# Nanobody recognition of a mycolicibacterial epimerase/dehydratase

The target is an NAD-dependent epimerase/dehydratase family protein from Mycolicibacterium sp., and the sequence used may be just one domain of it.

Target: MGDKVIVTGGAGVIGQAICRRLVGSCYRPIAADLPDALRANDFSDGHMDVVAMDVADRESVQSAVGSVVADG

The binder is a nanobody (VHH), numbered sequentially along its chain rather than by an antibody scheme.

Starting design: EVQLVESGGGLVQPGGSLRLSCAASGSNFDFYNMAWYRQAPGKGRELVAGITIFGDTNYADSVKGRFTISRDNAKNTLYLQMNSLRPEDTAVYYCAFGYLYRRYGITLNYWGQGTLVTVSS

Structure prediction before any mutation:
């Protein structure tokens, strides 16, 4: 069980590649992106942990990071 | 800070219907994974129904086919339509949400005050 790592832009092509690399290195990536991006990239099957987050919105970042931290 | 306000509870006869609402005060309603929980007197809090940011729903076996969870992002409101109510549905119903979606589950970090539903003759 590896450490959690939040990957911003995680639904994008580069972000998904980073997440796959992190899994291969025994980390627990959490793909962070806008809800529309998460929906468009087929995360609904649960293959990866995701958190809806808008990096341009301080409250969104604080709330999303808070949810990840609270999860243990 | 987001606040959740449940409404729509009340006294109803067995076989009746109620519709619960949960209004959220924040601007990022589209970001929320949401659920209804309930707590009967002297019992623990139990999941009733959940809905993800992807629109996927899940229900406790005890309510499947009778209750329907839905959301209206334009109104920042979560709903629970409760049909064919039974005395064992009597409980305080809580709205909750969180941002994290995990394999086959959601994490709920924020909770409303609750609204009482009483099903009795």
């Amino acid at each position: 069980m590896g450490d959690k790592v939040i990957v911003t832009g995680g639904a994008g092509v580069i972000g998904q590649a980073i997440c796959r690399r992190l899994v291969g290195s025994c980390y627990r990536p959490i793909a962070a992106d806008l809800p529309d991006a998460l929906r468009a990239n087929d995360f609904s099957d649960g293959h990866m942990d995701v958190v809806a987050m808008d990096v341009a919105d301080r409250e969104s970042v604080q709330s999303a990071v808070g949810s990840v931290v609270a999860d243990g | 800070e987001v606040q959740l306000v449940e409404s729509g509870g009340g006294l109803v006869q067995p076989g009746g219907s109620l519709r619960l609402s949960c209004a959220a005060s924040g601007s990022n309603f589209d970001f929320y994974n949401m659920a209804w929980y309930r707590q009967a007197p002297g019992k623990g809090r139990e999941l009733v129904a959940g809905i993800t940011i992807f629109g996927d729903t899940n229900y406790a076996d005890s309510v499947k086919g009778r209750f329907t969870i839905s959301r209206d992002n334009a109104k920042n409101t979560l709903y629970l339509q409760m049909n064919s109510l039974r005395p064992e549905d009597t409980a305080v119903y809580y709205c909750a949400f969180g941002y994290l979606y995990r394999r086959y589950g959601i994490t709920l970090n924020y909770w409303g005050q609750g609204t009482l539903v009483t099903v009795s003759s």

The site spans a target strand at Val50 to Ala52, helices carrying Arg39 and Ser63 to Asp71, and a loop around Phe43 and Ser44. The nanobody meets it with all three binding loops, CDR1 to CDR3. Every structure and binding effect here comes from computation, not experiment. Each candidate mutates the parent sequence, the best design so far, and is compared with it.

## 1. Positions 31 and 100

Mutating phenylalanine 31 to glutamine and leucine 100 to phenylalanine gives a far poorer predicted binder. In the parent, CDR1's Phe31 rests on the target's Leu34, Pro35 and Ala52 to Asp54, while CDR3's Leu100 meets target Ile30, Val68 and Asp71. The candidate has no reliable pose. Added polarity at 31 or bulk at 100 could be responsible.

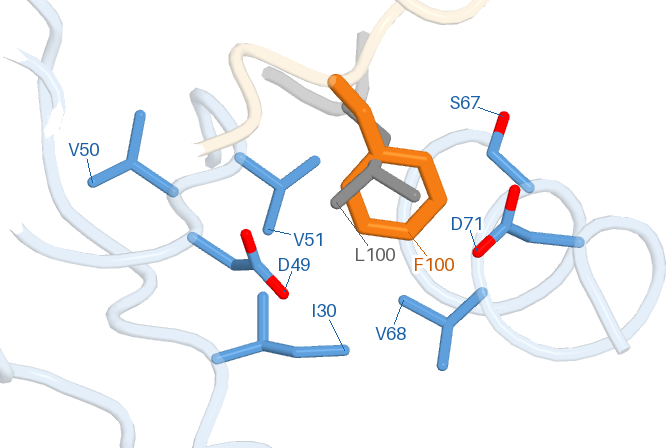
Leucine 100 to phenylalanine near target Ile30, Val68 and Asp71, with the old side chain gray, the new one orange and target residues blue. Each close-up shows one of several predicted models, with close polar atoms joined by dashes; the text goes by what most predictions agree on, which may be fewer bonds.

## 2. Positions 54 and 102

With phenylalanine 54 changed to lysine and arginine 102 to asparagine, predicted affinity decreases. CDR2's Phe54 lies against the target's Leu38, Arg39, Phe43, Ser44 and Val50; lysine keeps only Arg39 and adds a hydrogen bond to the Asn41 backbone. In CDR3, Asn102 still touches target Asp49 but forfeits the salt bridge to Asp71. Either loss may matter.

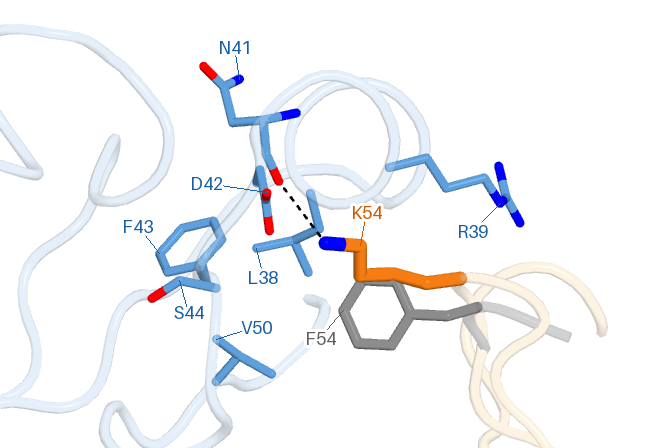
Phenylalanine 54 to lysine beside target Leu38, Arg39, Asn41 and Phe43.

## 3. Position 109

Asparagine 109 to lysine yields a poorer predicted binder. The CDR3 asparagine packs against and hydrogen-bonds to the target's Ser67, whereas lysine only grazes Gly66 and Ser67. The short amide probably fits this hydroxyl better than a long, flexible cation.

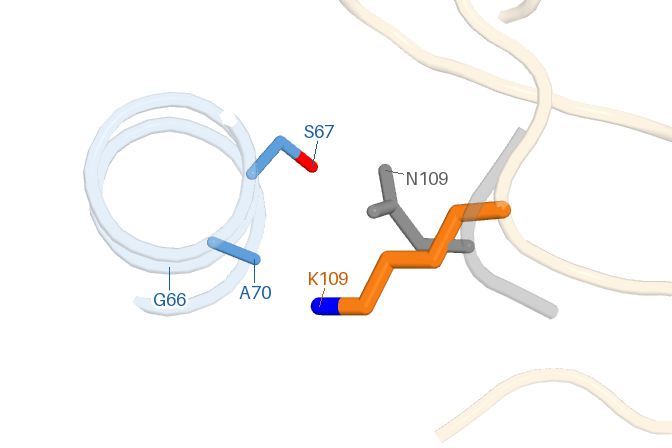
Asparagine 109 to lysine near target Gly66, Ser67 and Ala70.

## 4. Positions 100 and 102

When leucine 100 becomes arginine and arginine 102 becomes tyrosine, predicted affinity decreases sharply. The model finds no dependable arrangement, so the new contacts are unknown. Plausibly, charge is unwelcome beside the target's Ile30 and Val68, and tyrosine cannot replace the salt bridge to Asp71.

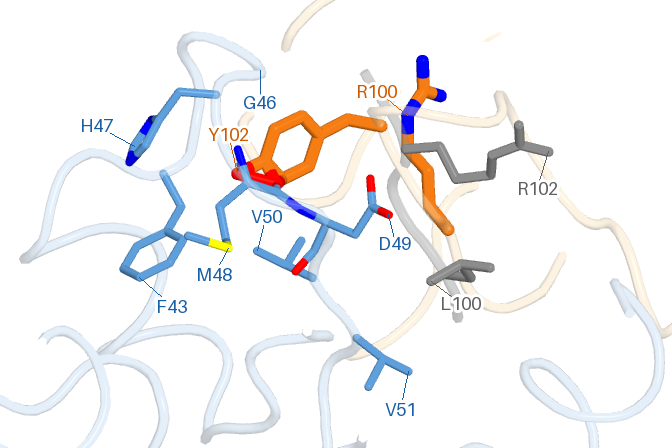
Leucine 100 to arginine and arginine 102 to tyrosine, with target Phe43 and Gly46 to Val51.

## 5. Positions 99 and 103

Tyrosine 99 to leucine and arginine 103 to glutamine, both in CDR3, make a better predicted binder. Leu99 preserves packing on the target's Ser63 and Ala64, and its backbone now hydrogen-bonds to Ser67 and the Ala52 backbone. Gln103 loses a backbone hydrogen bond to target Asp49 and makes only glancing contact. The smaller leucine may let the loop settle against the strand, though neither mutation is tested alone. Both enter the parent sequence.

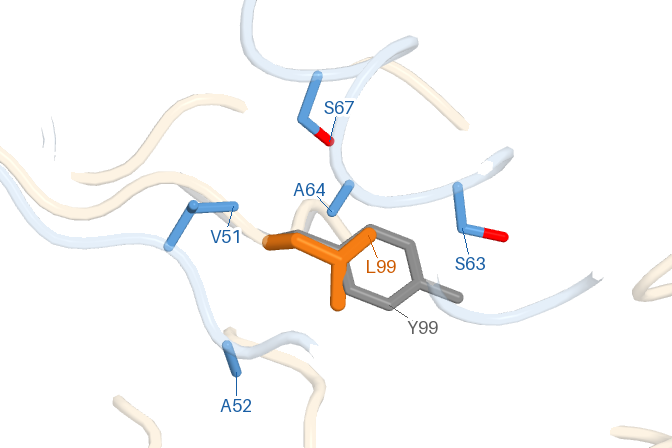
Tyrosine 99 to leucine beside target Ala52, Ser63, Ala64 and Ser67.

## 6. Position 27

Changing serine 27 to isoleucine in CDR1 decreases predicted affinity. Serine merely brushes the target's Asp57, and isoleucine finds no lasting partner. The binder's Asn28 loses its hydrogen bond to Asp57, and Phe31 and Leu99 also shed contacts, so the effect may be indirect.

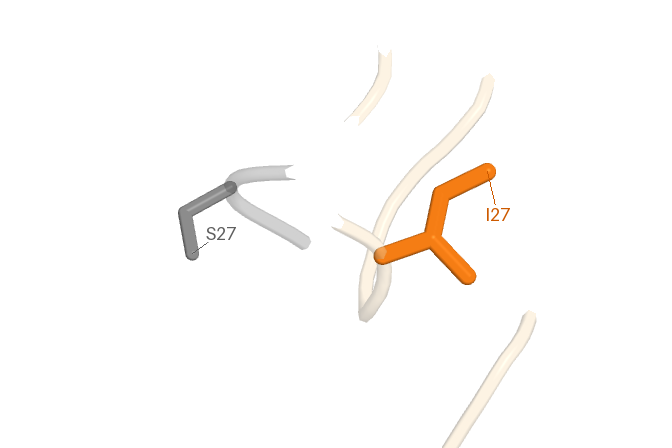
Serine 27 to isoleucine, with the old binder laid onto the new pose and no target residue near enough to draw.

## 7. Positions 27 and 54

The candidate with serine 27 to histidine and phenylalanine 54 to tyrosine is a much poorer predicted binder. His27 reaches the target's Glu59, and Tyr54 retains the ring's contacts with Leu38, Arg39, Phe43 and Ser44. The binder's Asp30 loses its backbone hydrogen bond to Arg39. Burying a hydroxyl could be costly, but the contacts do not account for so large a drop.

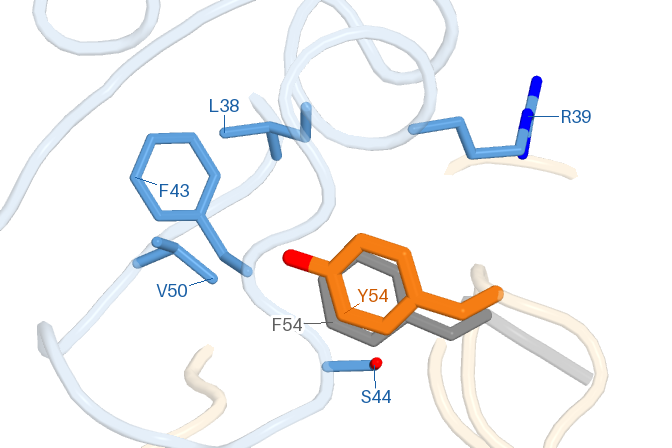
Phenylalanine 54 to tyrosine among target Leu38, Arg39, Phe43 and Ser44.

## 8. Positions 54 and 104

Predicted affinity decreases greatly with phenylalanine 54 to leucine and tyrosine 104 to phenylalanine. Leu54 holds only the target's Leu38, giving up Arg39, Phe43 and Ser44. Neither ring at CDR3 position 104 steadily touches the target. Suspicion therefore falls on 54, where hydrophobicity alone may not replace a broad, flat ring.

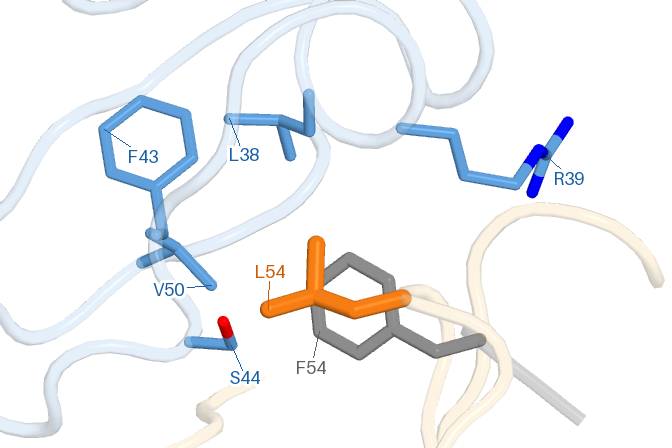
Phenylalanine 54 to leucine, with target Leu38, Arg39, Phe43 and Ser44.

## 9. Position 101

Tyrosine 101 to glutamate produces a poorer predicted binder. This CDR3 residue keeps its packing and main-chain hydrogen bond with the target's Val50, but loses both its packing on Ser44 and its bond to that residue's backbone. A carboxylate cannot donate hydrogen bonds to backbone carbonyls, which may explain the mismatch.

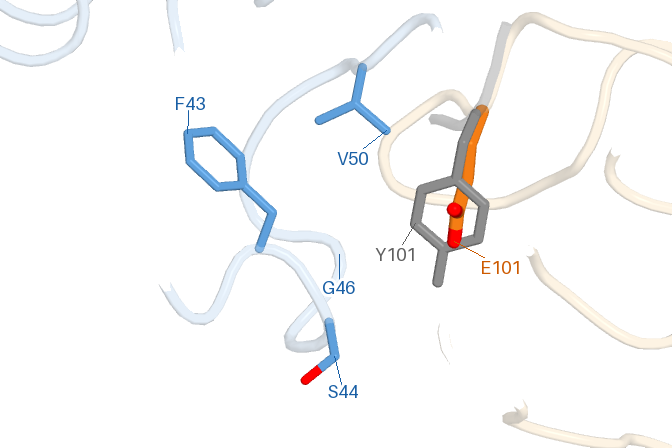
Tyrosine 101 to glutamate near target Phe43, Ser44 and Val50.

## 10. Position 31

On its own, phenylalanine 31 to leucine causes a large decrease in predicted affinity. The ring spans the target's Leu34, Pro35 and Ala52 to Asp54; with leucine, the binder cannot be placed confidently. Since leucine is also hydrophobic, the ring's size and shape seem to be what counts.

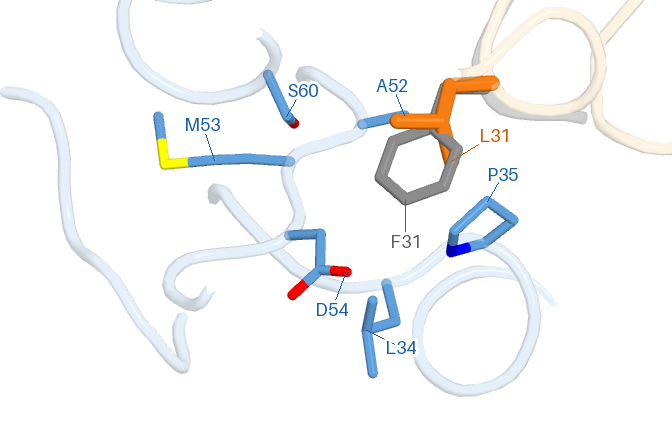
Phenylalanine 31 to leucine beside target Leu34, Pro35 and Ala52 to Asp54.

## 11. Positions 101 and 106

With tyrosine 101 to arginine and isoleucine 106 to leucine, predicted affinity increases. Arg101 maintains the hold on the target's Val50 and exchanges the Ser44 contacts for hydrogen bonds to the backbones of Phe43 and Met48. Position 106, also in CDR3, has no persistent contact either way. Arginine's hydrogen-bond donors are the likelier cause, consistent with the glutamate result, but the mutations are not separated. Both join the parent sequence.

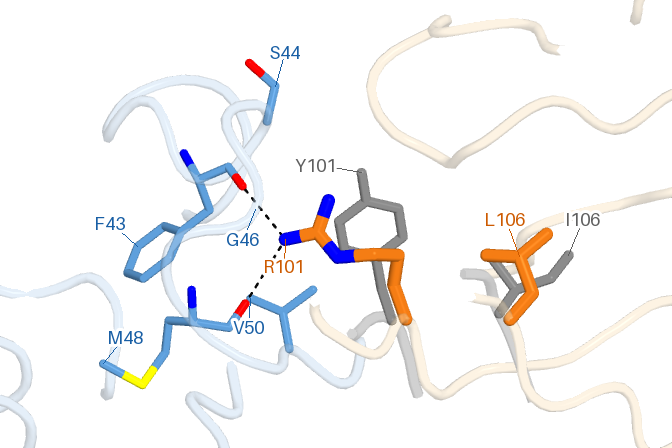
Tyrosine 101 to arginine and isoleucine 106 to leucine, with target Phe43, Ser44, Met48 and Val50.

## 12. Positions 54 and 100

Phenylalanine 54 to methionine and leucine 100 to methionine give a far poorer predicted binder. Met54 touches the target's Leu38, Phe43 and Val50 but releases Arg39 and Ser44. Met100 keeps target Ile30 and Asp71 and adds Asp49 and Val68. That wider reach does not rescue the pair, perhaps because flexible chains fit less snugly.

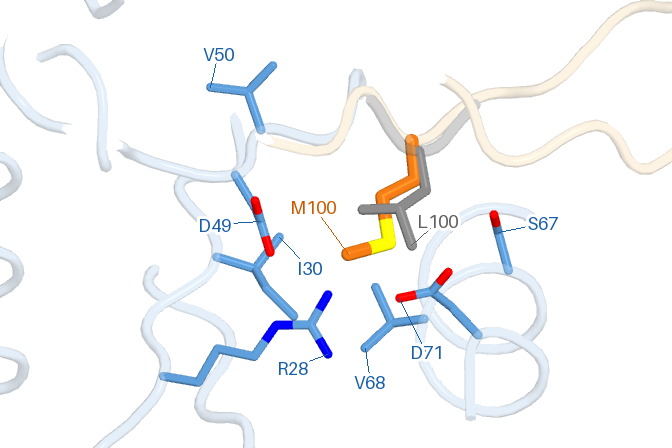
Leucine 100 to methionine among target Ile30, Asp49, Val68 and Asp71.

## 13. Positions 28 and 31

Mutating asparagine 28 to leucine and phenylalanine 31 to proline decreases predicted affinity steeply. The parent's Asn28 only skims the target's Asp57 and Ser60, while Phe31 packs broadly. No trustworthy pose emerges. Removing the ring is a plausible cause, as in candidate 10, and proline may also distort CDR1.

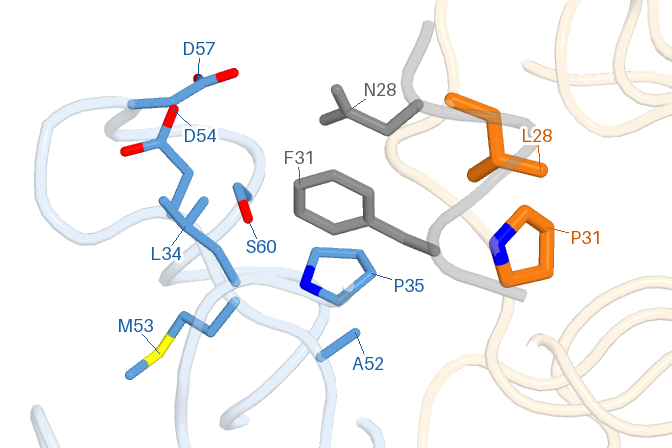
Phenylalanine 31 to proline and asparagine 28 to leucine, laid onto the earlier design's pose near target Pro35, Ala52, Asp54 and Asp57.

## 14. Position 104

Tyrosine 104 to aspartate makes a better predicted binder. Neither side chain has a steady target partner, although the binder's Leu100 gains packing on target Val68. An effect on CDR3 conformation is possible, but the contacts leave the gain largely unexplained. Asp104 becomes part of the parent sequence.

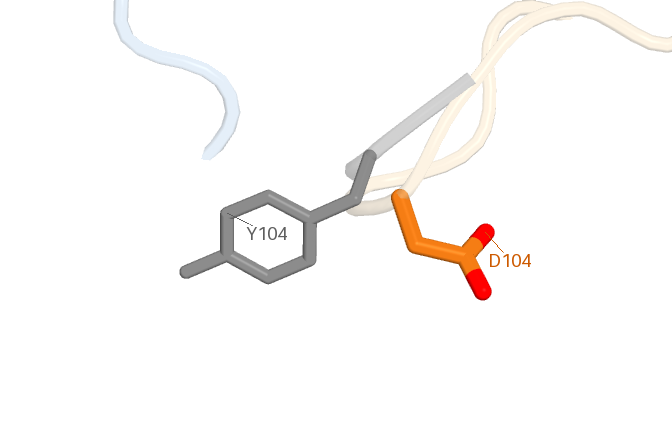
Tyrosine 104 to aspartate, with no target residue close enough to draw.

## 15. Position 100

Predicted affinity decreases when leucine 100 is changed to serine. Leucine nestles among the target's Ile30, Val51, Val68 and Asp71; serine trades all this for a hydrogen bond to Ser67. The polar contact apparently cannot repay the lost hydrophobic packing.

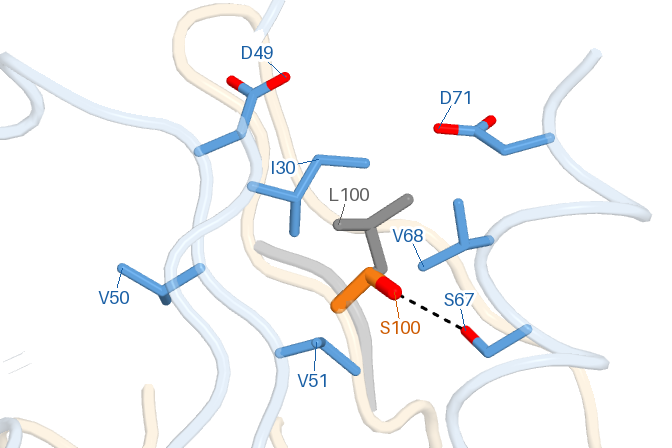
Leucine 100 to serine near target Ile30, Val51, Ser67, Val68 and Asp71.

## 16. Positions 27 and 107

Serine 27 to asparagine with threonine 107 to arginine leaves predicted affinity essentially unchanged. Asn27 lightly touches the target's Glu59. In CDR3, Arg107 replaces threonine's hydrogen bond to target Asp71 with a salt bridge, which may add little because the binder's Arg102 already pairs with that carboxylate. The parent sequence is retained.

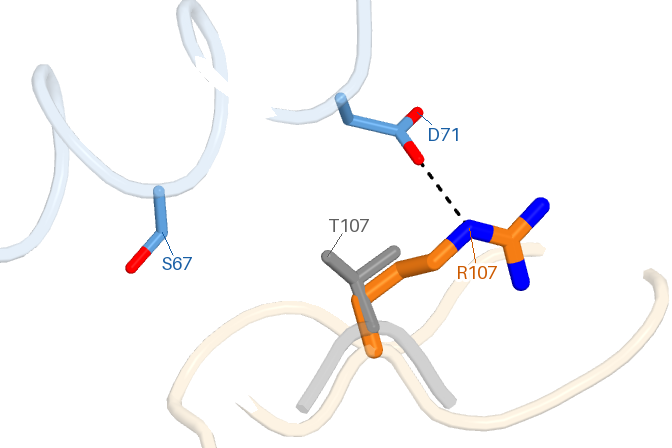
Threonine 107 to arginine beside target Ser67 and Asp71.

## What the predictions favor

Candidate 14 is the best overall and a far better predicted binder than the starting design, with a confidently modelled interface. It carries the mutations to Leu99, Arg101, Gln103, Asp104 and Leu106.

Final design: EVQLVESGGGLVQPGGSLRLSCAASGSNFDFYNMAWYRQAPGKGRELVAGITIFGDTNYADSVKGRFTISRDNAKNTLYLQMNSLRPEDTAVYYCAFGLLRRQDGLTLNYWGQGTLVTVSS

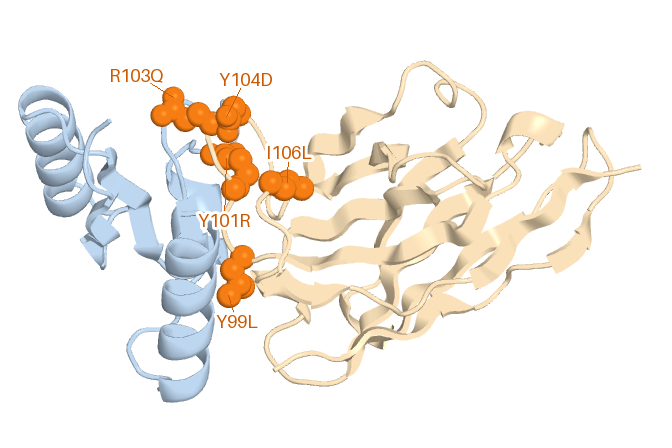
The whole final complex, with the target pale blue, the binder pale orange and side chains that differ from the start as orange spheres.

The predictions favor three hydrophobic anchors on the binder: Phe31 against the target's Pro35 and Ala52 to Asp54, Phe54 against Leu38, Arg39, Phe43 and Val50, and Leu100 against Ile30, Val51 and Val68. Every candidate altering one fares worse, although only positions 31 and 100 are tested singly.

Around these, they favor CDR3 pairing with the target's strand through the backbones of Leu99 and Arg101. Position 101 suits a long hydrogen-bond donor that reaches the target's Phe43 and Met48 backbones. The binder's Arg102 and Thr107 supply charge and a hydroxyl for target Asp71, and Asn109 offers a short amide to Ser67. Away from direct contact, aspartate is preferred to tyrosine at 104.

The changes to avoid, on these predictions, are loss of either phenylalanine, a small polar residue at 100, an acid at 101, lysine at 109 and isoleucine at 27.